Tuning a nanobody against a Curtobacterium immunity protein

The target is immunity protein 8 of a polymorphic toxin system from Curtobacterium.

Target sequence, possibly a single domain: MKAQVRFISTNDGEDFEGVVLEDPDDVDIWITVMAGPVDVPGQESFQLRVRSPLSLTRELNQWGPLHERHMIVVAKWDPQQIRSFINRLFTQAEGRDWNEVGEKLSRLGYWEFEDYKP

Starting nanobody, numbered sequentially rather than by an antibody scheme: QVQLQESGGGLVQPGGSLRLSCAASGFTIIDALNYWVRQAPEKGLEWVSTITPDDGTTYYKESVKGRFTVSRDNAKNTLYLQMNSLKPEDAAQYYCATIIVDESGSHYVYRGQGTQVTVSS

Structure prediction before any mutation:
């Protein structure tokens, strides 16, 4: 069973490609990836943070050591390249059923029901 | 332990050149995303240039494109910034930095202590 990305949005539910940044070299946004099984209906949300080197270095300088999971690092704001990268990451998560696929995807972003598992 | 050590800063006249070096240890530079940022007094942090892992694609801030070149020497595990046609507005503390991703997908960001570039007066 494989995942399919169905929609990528910002926090307000709009397509993330509509985001206009003041500085495309300074990226720090949250996105929600809606993904579900190929061939069957349904989807779940996965939250990822998209950041550029400038944003990370500013945080490092202000607050000290930085460790972050569920993040995608990009050189600049390029929505088409970001979409391609997310599609590749999500389609590489294969499993026997959706729960196994969802566990693999949780390494990439917050799965809406991440605490569901025993 | 990850360490980054910059060198090569100094005083130069307008139109002059400097080559900054950043010696890396504790990781393999080709496997990481490496970049340069700078900060002038009373100004915010500014991104300068990035070189990507593996294929080494380079990116530059528009104001330095054509004058600066980022590169790496994988055998010496060292990142470079060649700065030509230097202008007074390029005067800043320059930092090399790296983002390392481990096998679990965790991101770690490291920065050196910086090296000062001063363009004449």
């Amino acid at each position: 069973m494989k995942a399919q990305v169905r929609f990528i949005s910002t926090n307000d539910g709009e397509d993330f490609e509509g985001v206009v940044l003041e500085d495309p070299d300074d990226v720090d946004i949250w996105i929600t990836v809606m993904a579900g099984p190929v061939d069957v209906p349904g989807q779940e949300s996965f939250q990822l943070r998209v950041r550029s080197p400038l944003s990370l270095t500013r945080e490092l300088n202000q607050w000290g050591p930085l460790h972050e999971r569920h993040m995608i690092v990009v050189a600049k704001w390029d929505p088409q390249q970001i979409r391609s990268f997310i599609n590749r990451l999500f389609t590489q998560a294969e499993g026997r059923d959706w729960n196994e696929v969802g566990e693999k995807l949780s390494r990439l972003g917050y799965w809406e029901f991440e605490d569901y598992k025993p | 332990q990850v360490q980054l050590q910059e060198s090569g800063g100094g005083l130069v006249q307008p139109g002059g050149s400097l080559r900054l070096s950043c010696a890396a240890s504790g990781f393999t530079i080709i496997d990481a995303l490496n970049y340069w940022v700078r900060q002038a007094p009373e100004k915010g942090l500014e991104w300068v240039s990035t070189i990507t892992p593996d294929d080494g694609t380079t990116y530059y801030k528009e104001s330095v494109k054509g004058r600066f070149t980022v590169s790496r020497d994988n055998a010496k595990n060292t990142l470079y910034l060649q700065m030509n046609s230097l202008k007074p507005e390029d005067a800043a503390q320059y930092y090399c930095a790296t983002i390392i991703v481990d096998e679990s997908g965790s991101h770690y960001v490291y920065r050196g202590q910086g090296t000062q570039v001063t363009v004449s007066s």

All structures and binding changes here are computed predictions, not measurements.

Problem: What happens when the binder's CDR3 loop takes three swaps, Val101 to Ser, Ser104 to Asp and His107 to Trp?

Solution: Predicted affinity holds level, so the starting design stays. Neither Ser101 nor Asp104 makes steady contact. Trp107 keeps the histidine's backbone hydrogen bond to target Glu68 and its packing on Met71. It adds packing on target Glu68 and Val73 and a hydrogen bond to the Met71 backbone, yet the mutant gains nothing overall.

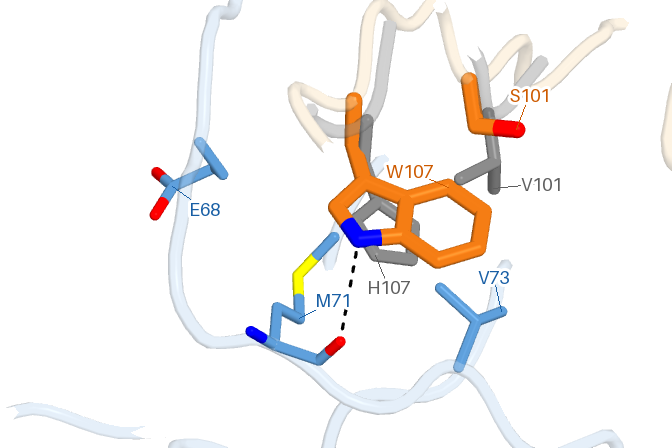
His107 to Trp and Val101 to Ser (old side chains gray, new orange), with target Glu68, Met71 and Val73 in blue. Throughout, dashed lines are the polar contacts of just the one model drawn; the description keeps to bonds found in a majority of the models.

Problem: How does Tyr59 to Asn in CDR2 fare alongside Ile99 to Phe and Tyr108 to Asn in CDR3?

Solution: The mutant underperforms in silico and is dropped. Originally, Tyr59 rests on target Ala75, Ile99 on target Pro53, Leu56 and Val73, and Tyr108 on target His67. The mutant cannot be placed reliably, and no single swap can be blamed.

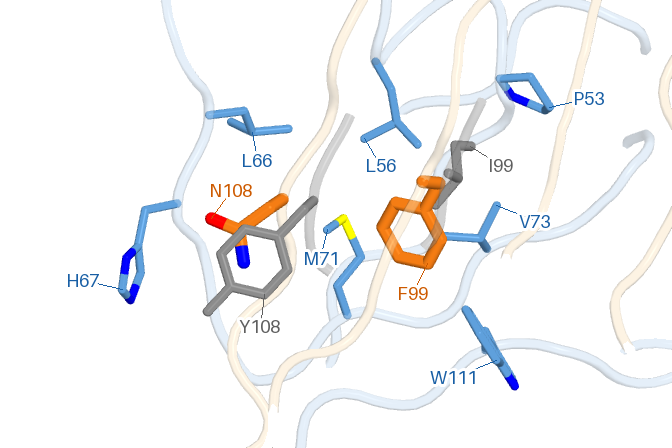
Ile99 to Phe and Tyr108 to Asn, with target Pro53, Leu56, His67 and Val73.

Problem: What about Tyr108 to Phe alone?

Solution: Predicted binding is essentially unchanged, and tyrosine stays. Either ring lies against target His67, which suggests that the hydroxyl contributes little.

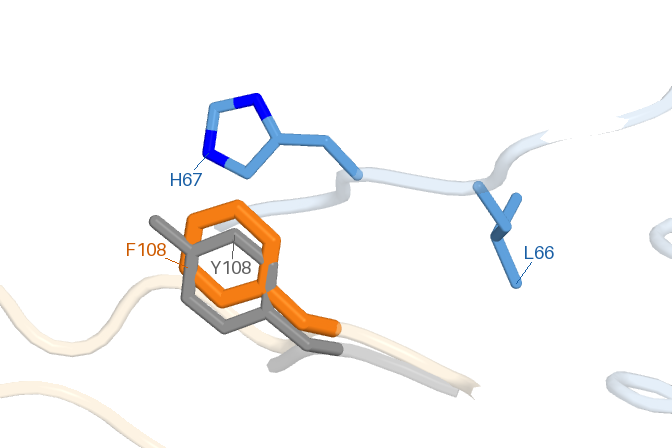
Tyr108 to Phe, with target Leu66 and His67.

Problem: What does Gly105 to Lys do in CDR3?

Solution: It makes little difference in silico and is not kept. Glycine only grazes target Glu68, and lysine merely brushes target Glu68, Arg69 and Arg107, forming no salt bridge.

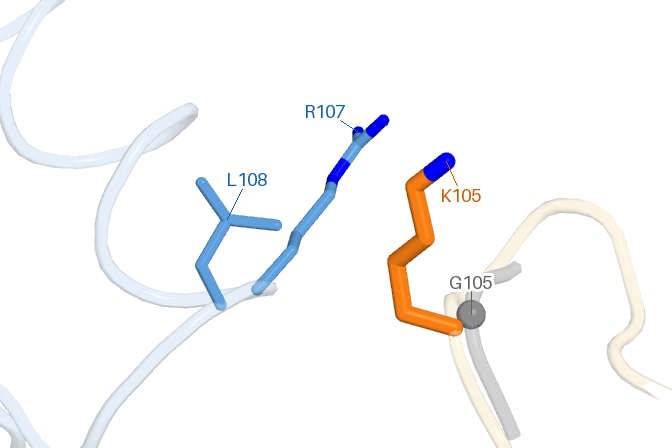
Gly105 to Lys, with target Arg107 and Leu108.

Problem: How does the complex respond to binder His107 to Arg?

Solution: Predicted affinity falls sharply, so histidine stays. Histidine pairs with the backbone of target Glu68 and leans on Met71, whereas the mutant has no dependable binding pose. A long, charged side chain may be poorly suited to the nonpolar surface there.

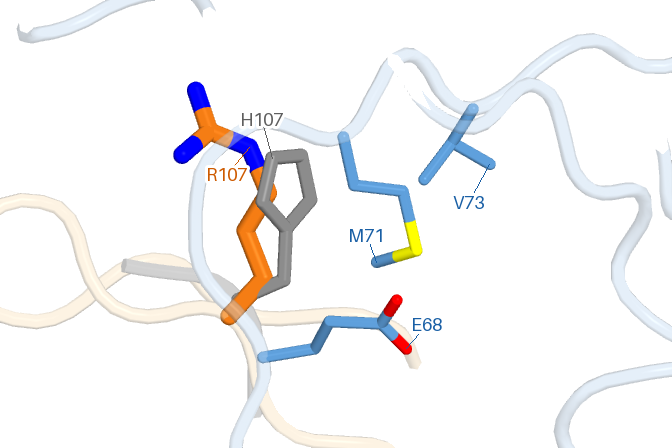
His107 to Arg laid onto the earlier design's pose, with target Glu68, Met71 and Val73.

Problem: And His107 to Phe at the same spot?

Solution: This mutant outperforms the start in silico and becomes the best design so far. Phe107 retains the backbone bond to target Glu68 and extends its packing from Met71 to target Val73, Gly109, Tyr110 and Trp111, although binder Ile99 loses touch with Val73. A nonpolar ring plausibly suits this largely hydrophobic patch better than histidine does.

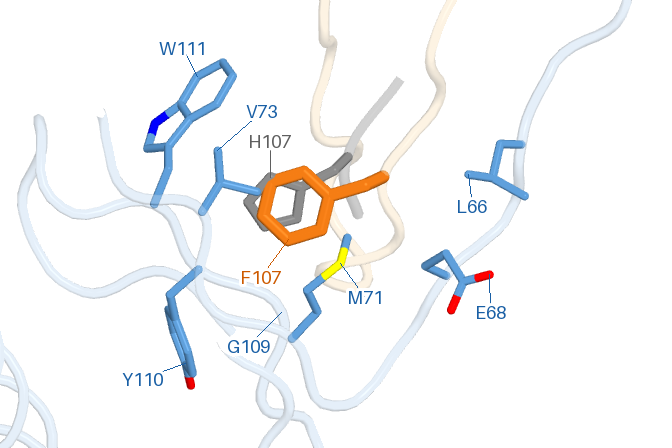
His107 to Phe, with target Glu68, Met71, Val73, Gly109, Tyr110 and Trp111.

Problem: What comes of combining binder Pro53 to Trp in CDR2 with Gly105 to Asn and Phe107 to Ile?

Solution: The combination is predicted to destabilize the complex and is set aside. Binder Pro53 sits against target Trp111 and Phe113, but its replacement finds no lasting contact, and neither does Asn105. Ile107 keeps the backbone bond but packs only against target Met71. Binder Leu33 and Thr52 also lose their hold on the Trp111 and Phe113 patch. Any of these losses could matter.

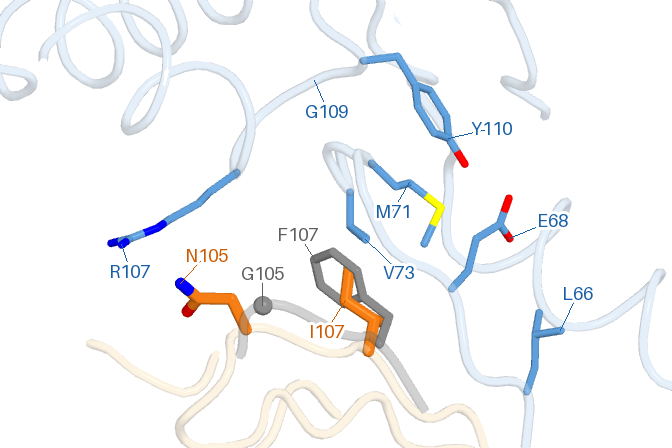
Phe107 to Ile and Gly105 to Asn, with target Glu68, Met71, Val73 and Gly109.

Problem: How do Leu33 to Phe and Tyr35 to Lys in CDR1 work with Phe107 to Leu?

Solution: The mutant underperforms by a wide margin in silico and is discarded. Beforehand, Leu33 touches target Pro53, Trp111 and Phe113, Tyr35 packs against target Pro53 and hydrogen-bonds to Thr57, and Phe107 covers the patch around target Met71. With no trustworthy pose afterwards, the cause remains open.

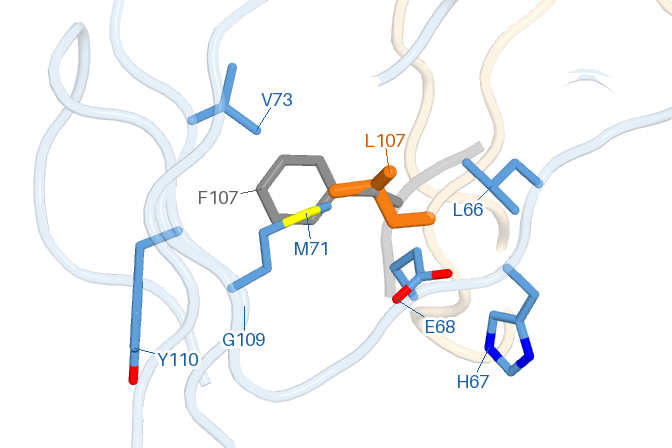
Phe107 to Leu laid onto the earlier design's pose, with target Glu68, Met71 and Val73.

Problem: What does a larger ring do, with Phe107 to Trp alone?

Solution: Predicted affinity falls, and phenylalanine stays. Tryptophan keeps the same partners and adds packing on target Glu68. However, binder Leu33 and Ile99 lose target Trp111, and binder Pro53 loses target Phe113. The extra bulk may disturb the surrounding fit.

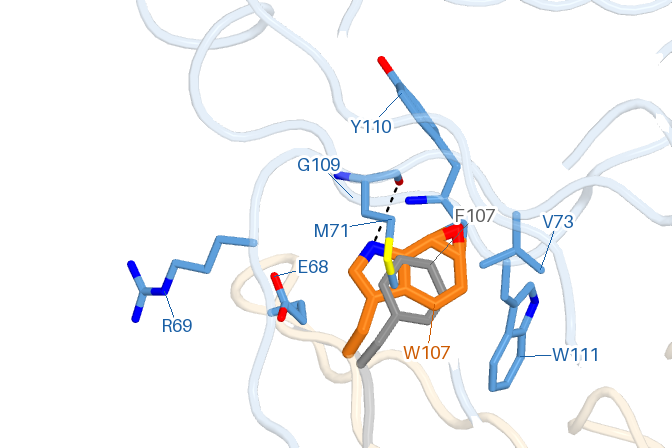
Phe107 to Trp, with target Glu68, Met71, Val73, Tyr110 and Trp111.

Problem: What is the effect of Ser106 to Asp in CDR3?

Solution: The mutant ties with the best design so far in silico and is not adopted. Both residues pack against and hydrogen-bond to target His67, while a salt bridge replaces serine's hydrogen bond to target Arg69. The cost of stripping water from the charges may cancel their attraction.

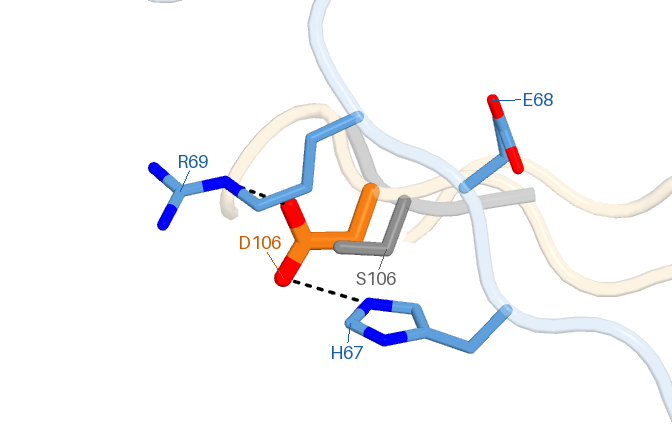
Ser106 to Asp, with target His67, Glu68 and Arg69.

Problem: Further along CDR3, how does Val109 to Trp fare?

Solution: It is predicted to destabilize the complex severely, so valine remains. Valine nestles against target Leu56, Leu60 and Leu66. Tryptophan keeps these, reaches target Glu59, His67 and Glu68, and hydrogen-bonds to the backbones of Leu56 and Leu66. The contacts do not explain the drop, though crowding among the leucines is possible.

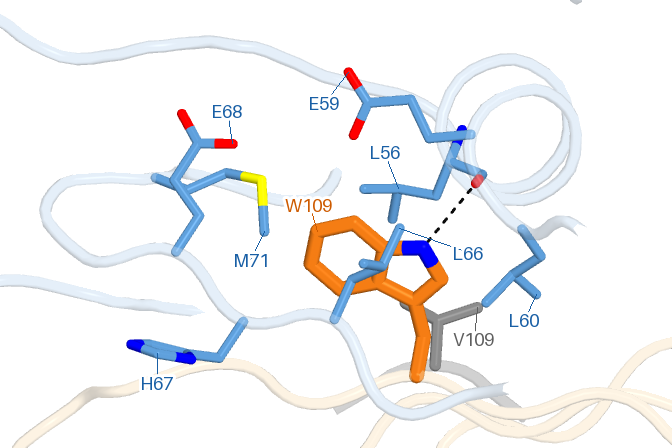
Val109 to Trp, with target Leu56, Glu59, Leu60, Leu66, His67 and Glu68.

Problem: What follows from Thr50 to Leu in CDR2?

Solution: The mutant underperforms in silico and is left behind. Threonine skims target Pro53, and leucine only skims Pro53 and Ala75. Elsewhere, binder Val37 gains target Thr57 and binder Leu45 gains Arg58, while binder Trp47 loses target Asp25 and binder Ile99 loses target Pro53. That trade may be unfavorable.

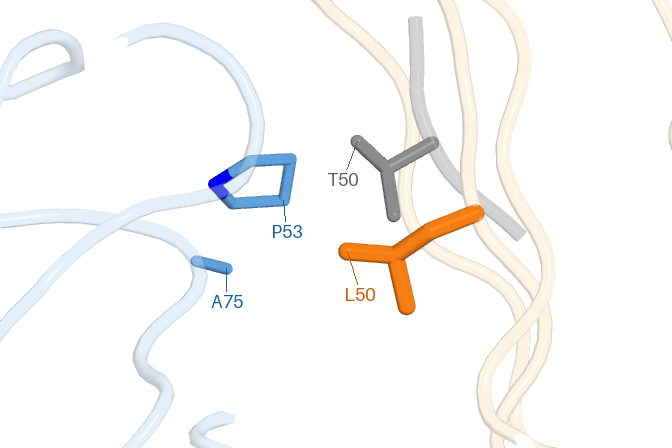
Thr50 to Leu, with target Pro53 and Ala75.

Problem: What if CDR3 takes Ile99 to Val, Gly105 to Tyr and Ser106 to Asp together?

Solution: Predicted affinity rises, and all three swaps enter the best design so far. Where glycine made only glancing contact, Tyr105 lies against target Arg107 and Leu108, its ring offering a broad surface to both. Asp106 again forms a salt bridge with target Arg69, and position 99 trades target Pro53, Leu56 and Trp111 for Val73.

The pose also shifts. Binder Leu33 moves from target Trp111 and Phe113 to Val73, binder Thr52 leaves Phe113, and binder Trp47 gains target Pro53. Since Asp106 was neutral alone, the gain probably involves the other swaps, but neither is isolated.

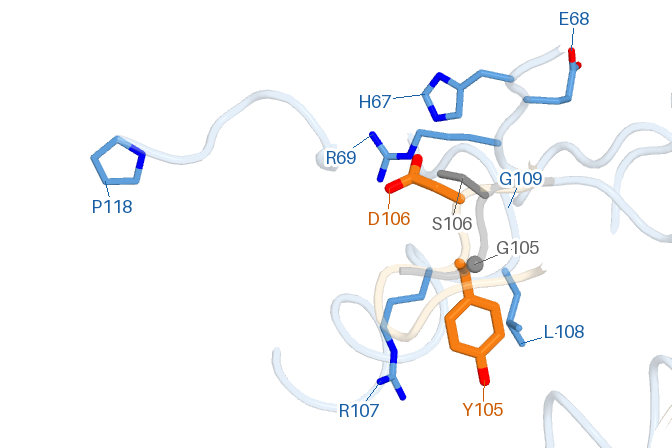
Ser106 to Asp and Gly105 to Tyr, with target His67, Arg69, Arg107 and Leu108.

Problem: What does Ser104 to Leu do in the same loop?

Solution: Predicted affinity stays about level, and serine is retained. Neither side chain engages the target steadily, so the added hydrophobic surface seems to have no partner.

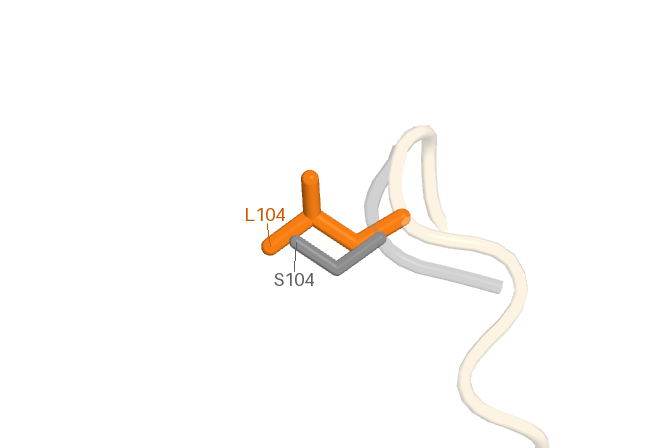
Ser104 to Leu, with no target residue close enough to draw.

Problem: How about binder Tyr110 to Asn, at the end of CDR3?

Solution: This swap is predicted to stabilize the complex and is carried forward. Tyrosine rests on target Pro65, while asparagine only brushes Pro65 and Leu60. The binder's neighboring framework residue Arg111 now packs against target Leu60, so removing the ring may let this stretch settle better.

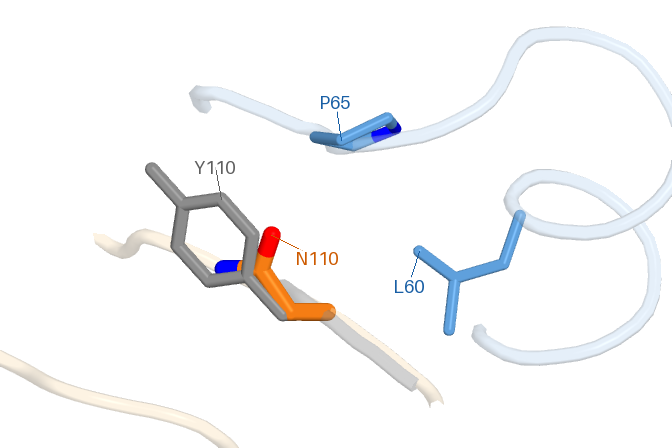
Tyr110 to Asn, with target Leu60 and Pro65.

Problem: What happens with binder Phe107 to Val?

Solution: The mutant outperforms the best design so far in silico and replaces it. By this stage, phenylalanine packs against target Glu68, Met71 and Val73, no longer reaching Gly109, Tyr110 or Trp111. Valine keeps just the Glu68 backbone bond and Met71 packing, and binder Trp47 loses target Lys76. These contacts do not explain the gain. Valine's preference for extended backbones may help in this pose, although the similar isoleucine was part of an earlier losing combination.

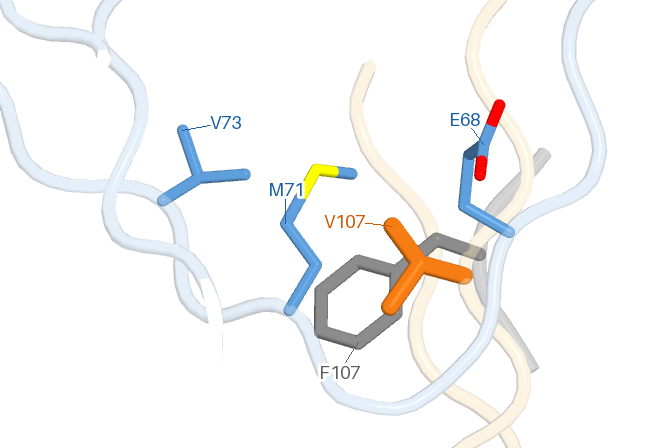
Phe107 to Val, with target Glu68, Met71 and Val73.

That mutant is the overall best and far outperforms the start in silico. It carries Ile99 to Val, Gly105 to Tyr, Ser106 to Asp, His107 to Val and Tyr110 to Asn, and its interface is predicted with confidence.

Final sequence: QVQLQESGGGLVQPGGSLRLSCAASGFTIIDALNYWVRQAPEKGLEWVSTITPDDGTTYYKESVKGRFTVSRDNAKNTLYLQMNSLKPEDAAQYYCATVIVDESYDVYVNRGQGTQVTVSS

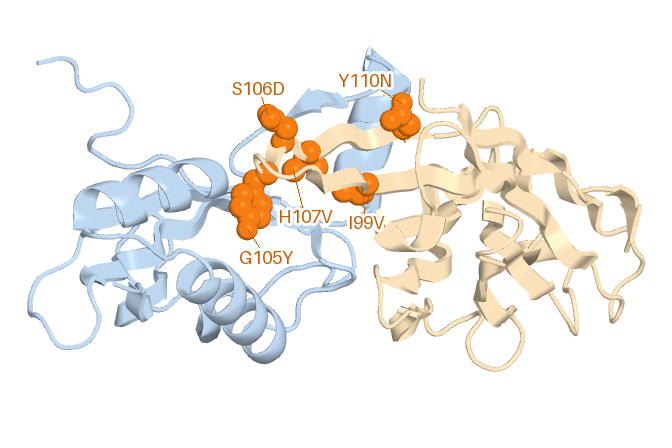
The final complex, with the target pale blue, the binder pale orange and side chains that differ from the start as orange spheres.

So what does this target want? The predictions favor a CDR3 that runs along the target strand from Leu66 to Glu68, with backbone hydrogen bonds from binder positions 107 and 109. Compact nonpolar side chains serve both in the final pose: Val107 on target Met71, and Val109 among target Leu56, Leu60 and Leu66. Tyrosine or phenylalanine at binder position 108 covers target His67. Binder Val99, Tyr105 and Asp106 are favored as a set, meeting target Val73, the Arg107 and Leu108 pair, and Arg69 respectively, and asparagine is preferred to tyrosine at binder position 110.

Outside CDR3, the favored design keeps Tyr35, Tyr59 and Arg111 hydrogen-bonded to target Thr57, Gln81 and Asn61 respectively. Its hydrophobic framework residues Leu45 and Trp47 cover target Leu54, and its Lys61 forms a salt bridge with target Asp25.

On the binder, the predictions argue against arginine at 107, tryptophan at 109, leucine at 50, and enlarging Phe107 to tryptophan. They give no reason to add bulk simply to touch more of the target.